The target is D-glycero-beta-D-manno-heptose 1-phosphate adenylyltransferase, a bacterial enzyme that helps supply heptose sugars for lipopolysaccharide.

Target sequence: MNKKILNIEELKEVLNIIRNKKNENQKIVFTNGCFDILHRGHVEYLQKAKELGDLLILGLNSDLSVKKLKGENRPINNEEDRAIVLSALECIDYITIFNEDTPFELIKIVKPDILVKGGDYKIENVVGREFAKETILIDFVDGYSTTKTIKNINKNINKNINN

Starting binder, a 70-residue miniprotein: DDRFYWDFGFDLMERYDFDEFLALDDDEFDALYRAYRRRVGYEGPVDAASRALARRRAAELMAYREGDDQ

Modelled complex:
């Protein structure tokens, strides 16, 4: 049984335990994402997020959530497989899959000390920031994305066909 | 009920990209908001607070969609 992958009720129980521990003021960091085809940019982002606090909770977009955002051809990897791969990363402490259109309700449950988002967001546009003590933006490493990975695979297939 | 506001945001995304949405003035946005409420039969109060929340949620949704793939 993977102890990092928690449903909502398990997450609530873990949060209660963490926050009731005497003499521990652990900072909870939260971020969400699809993390479909894992790449260096994902790993460095998550490591930077973990460094901001003591525990990193990842809200993983379900297959349904990803399809609504990116269309029916995504995700490449289903939510169970994505969660298992991510759970192997040392920097991630807990993973919870969410089905909602946005992470708003999950962030409301977590009430993180630090909410992390990537990219060129403006802080005022971050979903769920009203439930976090602080919101921090982390730059992604240029040149990595799931979309770019798919394009590179297609280029390599075309080269092999022509050979 | 935040579901109404997310649904409105998705409706706007069918017609506007994020830059086009941000360029809407207050009158243009209010017209879209009131038209959507009538179309879906939403019975909540029409006031400045609900309109401001609708605009904020739409902006949040569009930013979320554009920022989620690395």
């Amino acid at each position: 049984m993977n102890k990092k992958i928690l449903n909502i009720e398990e997450l609530k129980e873990v949060l209660n335990i963490i926050r009731n521990k005497k003499n521990e003021n652990q900072k909870i960091v939260f971020t969400n994402g699809c993390f479909d085809i894992l790449h260096r940019g994902h790993v460095e982002y998550l490591q930077k997020a973990k460094e901001l606090g003591d525990l990193l909770i990842l809200g993983l977009n379900s297959d349904l959530s990803v399809k609504k955002l990116k269309g029916e051809n995504r995700p490449i990897n289903n939510e169970e497989d994505r969660a298992i791969v991510l759970s192997a990363l040392e920097c991630i402490d807990y993973i919870t899959i969410f089905n909602e259109d946005t992470p708003f309700e999950l962030i409301k449950i977590v009430k993180p000390d630090i909410l992390v988002k990537g990219g060129d967001y403006k802080i005022e546009n971050v979903v769920g920031r009203e439930f976090a003590k602080e919101t921090i933006l982390i730059d992604f490493v240029d040149g990595y994305s799931t979309t770019k990975t798919i394009k590179n695979i297609n280029k390599n297939i075309n080269k092999n066909i022509n050979n | 009920d935040d579901r109404f506001y997310w649904d409105f945001g998705f409706d706007l995304m069918e017609r506007y990209d994020f830059d086009e949405f941000l360029a809407l003035d207050d009158d243009e946005f209010d017209a879209l908001y009131r038209a959507y409420r009538r179309r879906v039969g939403y019975e909540g109060p029409v006031d400045a607070a609900s309109r401001a929340l609708a605009r904020r949620r739409a902006a949040e949704l569009m930013a979320y969609r554009e920022g989620d793939d690395q």

The site combines exposed hydrophobic side chains, including target L69, F104, Y121 and V127, with charged ones such as K68, D101 and E130. The binder meets it mainly with its first and fourth helices. All structures and binding effects described here are model predictions, and experiments could show something different.

The first candidate changes the binder with D2S, E60R and D68E. D2 rests on target F104 near E105, E60 lies against target N125 and V127 near E130, and D68 only grazes the surface. Computed binding goes down sharply, and no reliable pose emerges. Arginine might seem a good partner for target E130, but any such benefit fails to show in this combination.

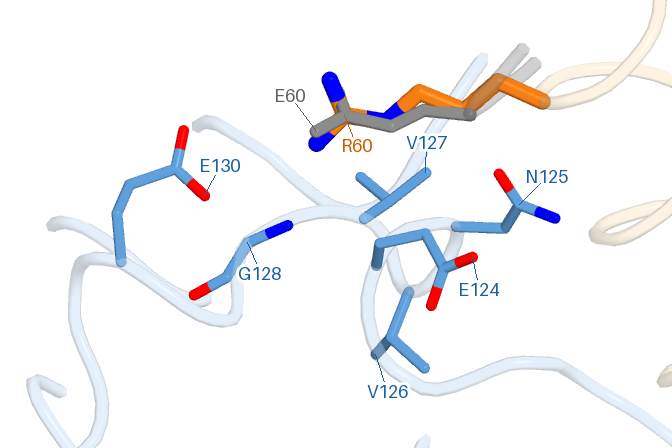
E60R beside target N125, V127 and E130, with the old side chain gray, the new one orange and target residues blue. In every panel, a dashed line is a polar contact in that particular model; the description keeps to bonds found in a majority of the models.

Next come R57Y and A63P. R57 leans on target F104 and forms a salt bridge with E130, while A63 touches target Y121. This candidate is expected to be a much weaker binder, with no dependable placement. Tyrosine cannot keep the salt bridge and proline tends to disrupt helices, so either could be responsible.

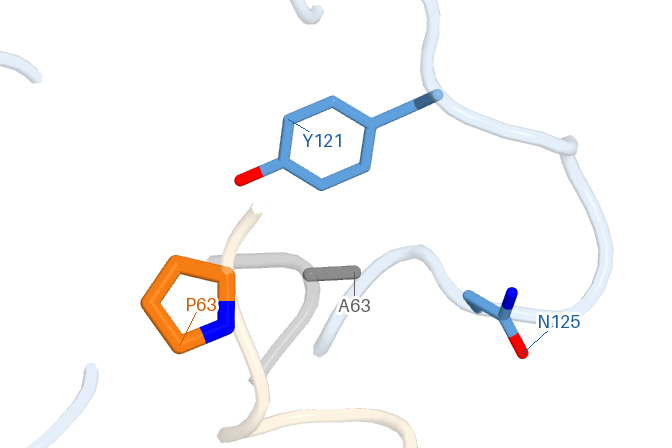
A63P, overlaid on the earlier pose, near target Y121 and N125.

E60A and D68R replace the glutamate lying on target N125 and V127 and the aspartate that skims L69 and K70. The candidate is predicted to bind far more weakly, and its position is uncertain. Alanine may be too short to cover target V127, and arginine may be repelled by nearby lysines.

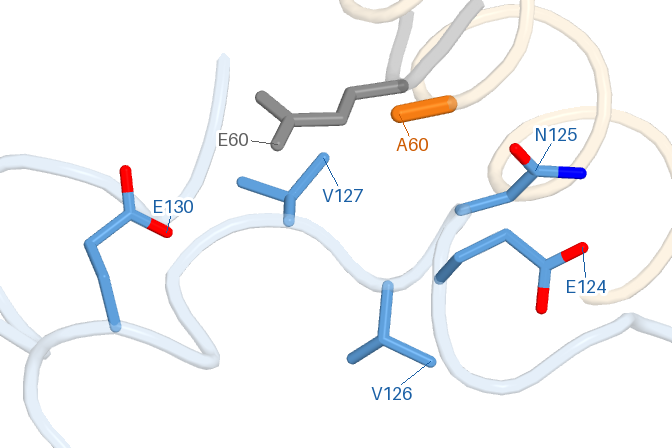
E60A near target N125, V127 and E130.

Another candidate pairs M13A with G67S. M13 has no lasting contact, and G67 only brushes target G118, Y121 and F140. Computed binding goes up, and this becomes the current lead. S67 now sits against target Y121, while binder D7 gains a salt bridge to target K68 and binder D68 settles on target L69. Serine may help by filling a gap, though M13A could contribute indirectly.

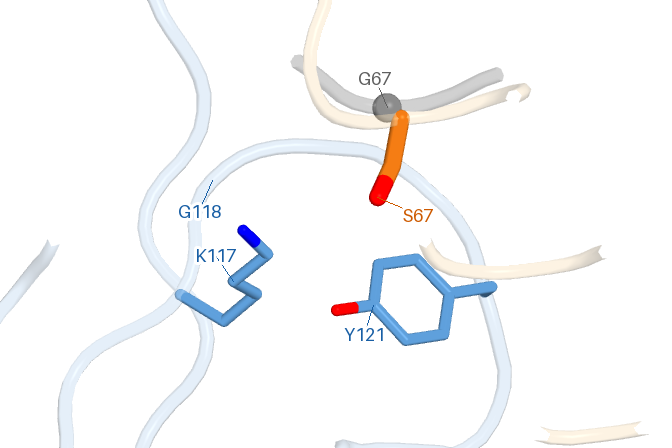
G67S beside target K117, G118 and Y121.

E60D shortens the acid next to target N125, and Y64F alters a tyrosine that hydrogen-bonds to target N61 while nestling among L69, T102, P103 and V127. Together they are expected to make a far weaker binder, without a convincing pose. Both changes are conservative, which suggests that the glutamate's reach, the tyrosine's hydroxyl or both matter.

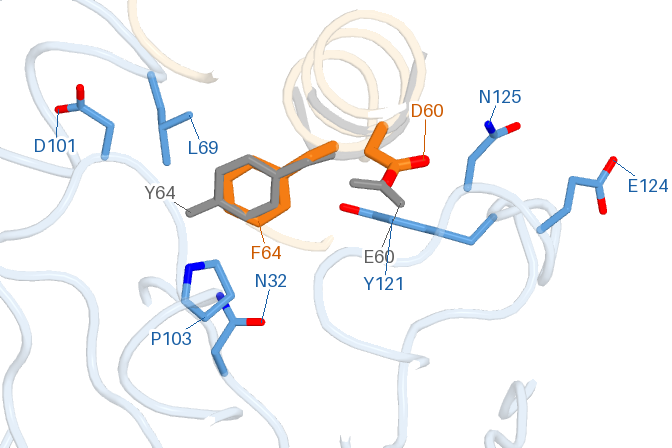
Y64F and E60D among target L69, P103, Y121 and N125.

R3K and F18L change residues that make only glancing contact with target D101 and N125, respectively. The candidate is predicted to bind more tightly, and both changes are carried forward. K3 forms a salt bridge with target D101 despite also approaching the like-charged K68. L18 remains peripheral, and binder D68 leaves target L69. The new bridge is the most visible explanation, although it is not tested alone.

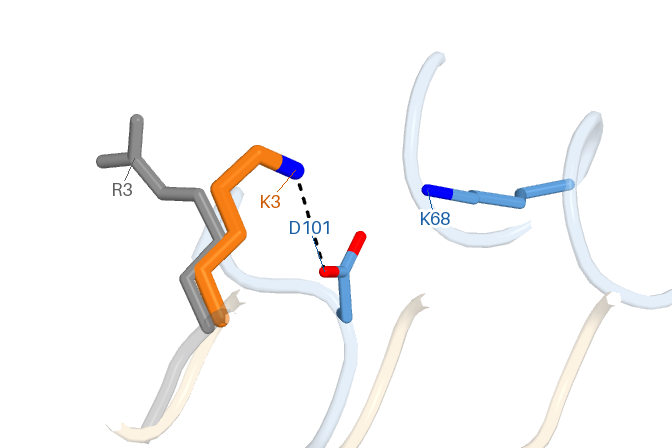
R3K beside target K68 and D101.

Phenylalanine then enters three positions through W6F, R65F and S67F. W6 spreads over target D101, T102, F104 and V127, R65 touches target L69, and S67 touches target Y121. Computed binding goes down. F65 reaches target K68 and L69, and F67 covers D120 and Y121, but F6 keeps only F104 and binder K3 loses its salt bridge. The losses along the first helix may outweigh the added packing.

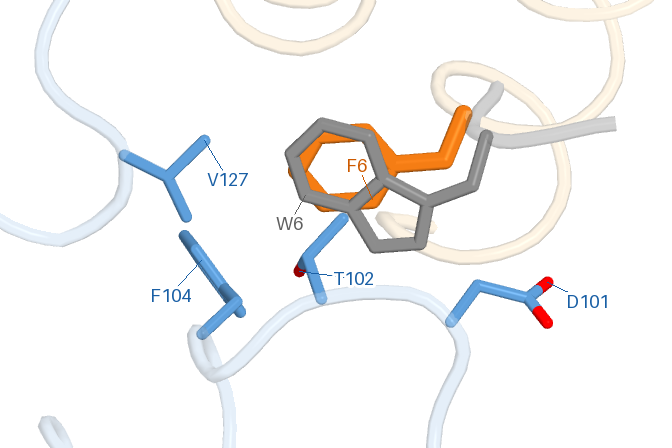
W6F near target D101, T102, F104 and V127.

The next set is E60S, A63M and S67R. E60 contacts target N125 and V127, and the other two both meet target Y121. Predicted binding is much weaker, and the binder finds no trustworthy position. Serine may give up useful packing, while two long side chains could crowd the target's tyrosine.

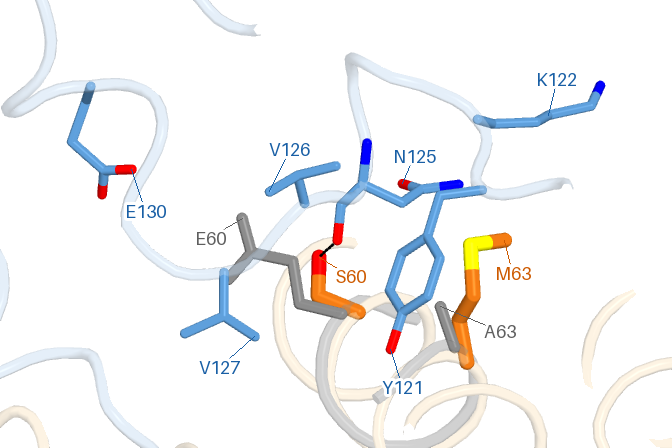
E60S and A63M near target Y121, N125, V127 and E130.

W6F returns alongside D68Q, replacing the tryptophan that spans target D101 to V127 and an aspartate with no persistent partner. Computed binding is essentially unchanged, so the current lead stays. This time F6 retains target T102, F104 and V127, and Q68 makes a backbone hydrogen bond with target K70. The smaller ring appears tolerable in this setting, so it may not explain the earlier decline by itself.

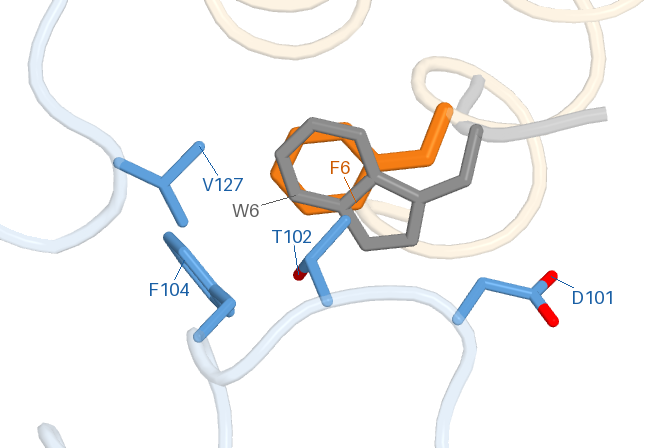
W6F beside target T102, F104 and V127.

K3N and E60H replace the lysine paired with target D101 and the glutamate against target N125 and V127. The result is expected to be a much weaker binder, with an unresolved pose. Asparagine cannot form the salt bridge, and histidine may fit poorly. Every replacement of E60 has now accompanied a large predicted drop, suggesting a specific need for glutamate, though none was made alone.

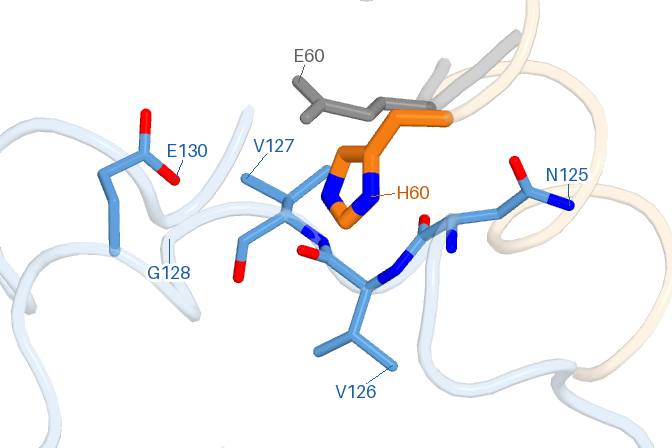
E60H, overlaid on the earlier pose, near target N125, V127 and E130.

R57G and L61A trim the arginine that engages target F104 and E130 and a leucine that just reaches target T102. Computed binding goes down steeply, leaving no credible pose. As with R57Y, the salt bridge becomes impossible, and glycine may also loosen the helix.

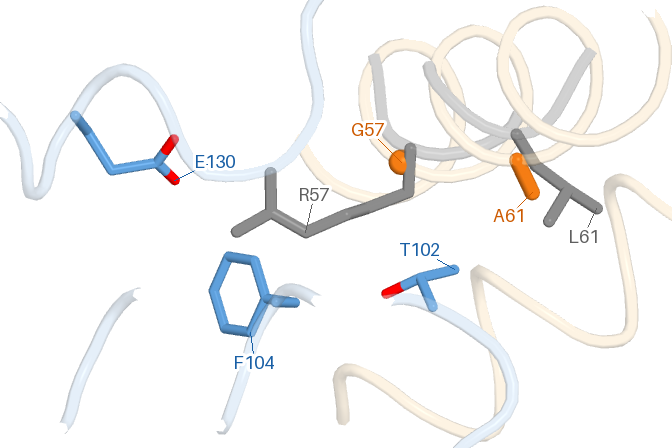
R57G and L61A, overlaid on the earlier pose, near target T102, F104 and E130.

K3I and L61E again alter the partner of target D101 and the leucine at the edge of target T102. This candidate is predicted to bind far more weakly and cannot be placed with confidence. Isoleucine forfeits the charge pair, and glutamate may be unwelcome where leucine could be supporting the binder's own fold.

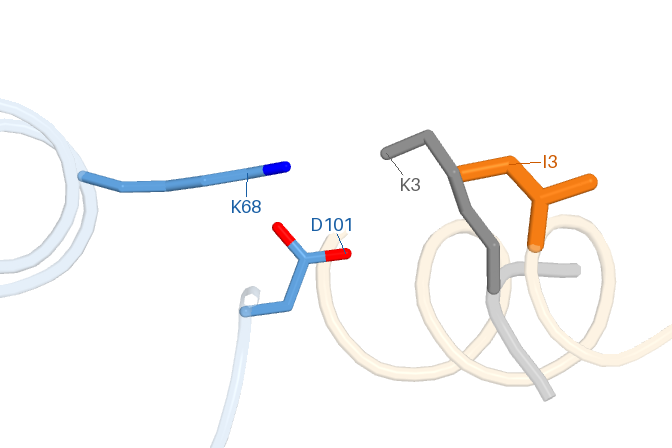
K3I, overlaid on the earlier pose, beside target K68 and D101.

D2G is combined with S67F. D2 touches target F104 close to the like-charged E105, and S67 rests on target Y121. The candidate is expected to be a stronger binder and becomes the current lead. G2 has no regular contact, while F67 lies across target D120 and Y121. Binder D68 now hydrogen-bonds to target N32 and forms a salt bridge with K117, and binder D69 gains a backbone hydrogen bond with target K70. The ring may seat this end of the helix better, and removing an acid near target E105 may help too. S67F also appeared in a predicted decline, so its companions seem to matter.

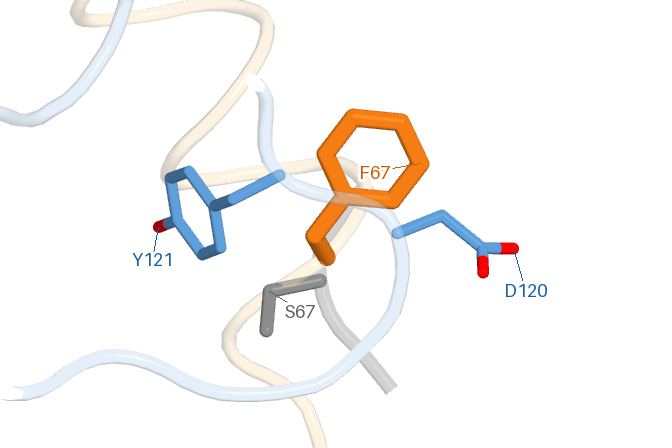
S67F beside target D120 and Y121.

G2E and D17S change two residues that lack stable target contacts. Computed binding stays about level, and neither is kept. E2 reaches target F104, S17 stays clear, and binder D69 loses its bond with target K70. The gain and loss may cancel.

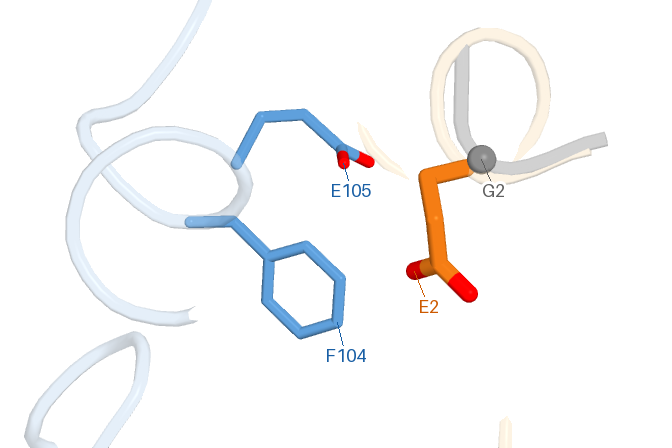
G2E near target F104 and E105.

G2E is next paired with R15L, again at positions with no consistent target partner. The candidate is predicted to bind more weakly. E2 touches target F104, L15 stays clear, and binder D69 again loses its bond with target K70. Binder Q70 gains backbone hydrogen bonds with target C34 and F35 and rests on F35. These contacts do not readily explain the decline.

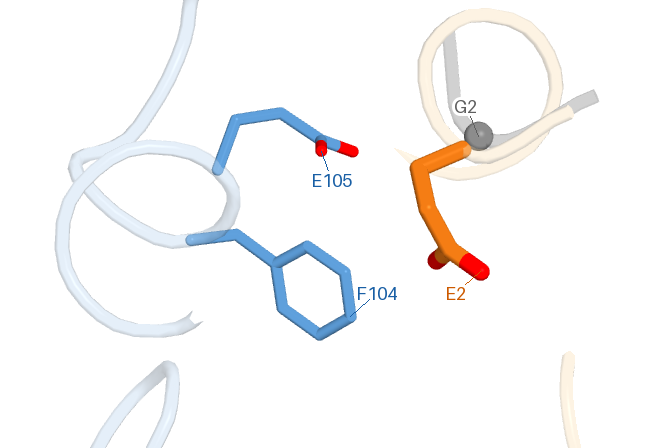
G2E beside target F104 and E105.

Another candidate joins G2E with M62L and D69G. Neither G2 nor M62 holds onto the target, while D69 has its backbone hydrogen bond with target K70. Computed binding goes up, and all three changes are kept. E2 rests on target F104, L62 stays out of contact, and G69 only skims target L69 and K70. Binder Q70 takes over the bond with target K70, while binder R65 leaves target L69. Glycine may let the tail settle more comfortably. Given its mixed showing, G2E alone is unlikely to explain the gain.

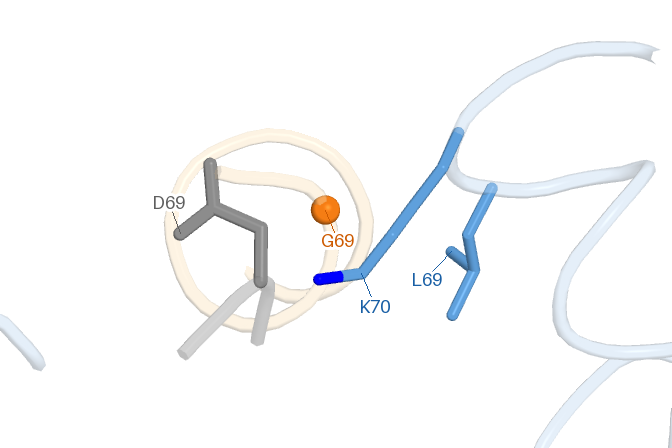
D69G beside target L69 and K70.

This last candidate is the best overall and is predicted to bind far more tightly than the starting design, with a confidently modelled interface. It carries D2E, R3K, M13A, F18L, M62L, G67F and D69G.

Final binder: DEKFYWDFGFDLAERYDLDEFLALDDDEFDALYRAYRRRVGYEGPVDAASRALARRRAAELLAYREFDGQ

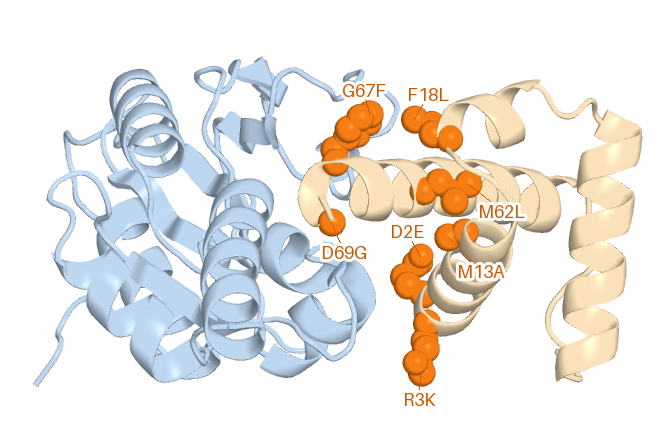
The final complex, with the target pale blue, the binder pale orange and side chains that differ from the start as orange spheres.

For this target, the predictions favor a first helix with lysine at position 3 to pair with target D101 and an aromatic residue at 6 over target F104 and V127. On the fourth helix, they favor R57 against target F104 and E130, E60 on target N125 and V127, and Y64 with its hydroxyl at target N61. Around target Y121, the preferred arrangement is a small A63 and an aromatic F67, followed by D68 reaching target N32 and K117 and a flexible G69.

The predictions argue against replacing K3, R57, E60, L61 or Y64, and against proline or a bulky residue at 63. Because these changes always came with others, each warning remains an inference. The modelled results also discourage swapping a residue simply because it sits near a like charge, since the best design keeps both K3 and E60.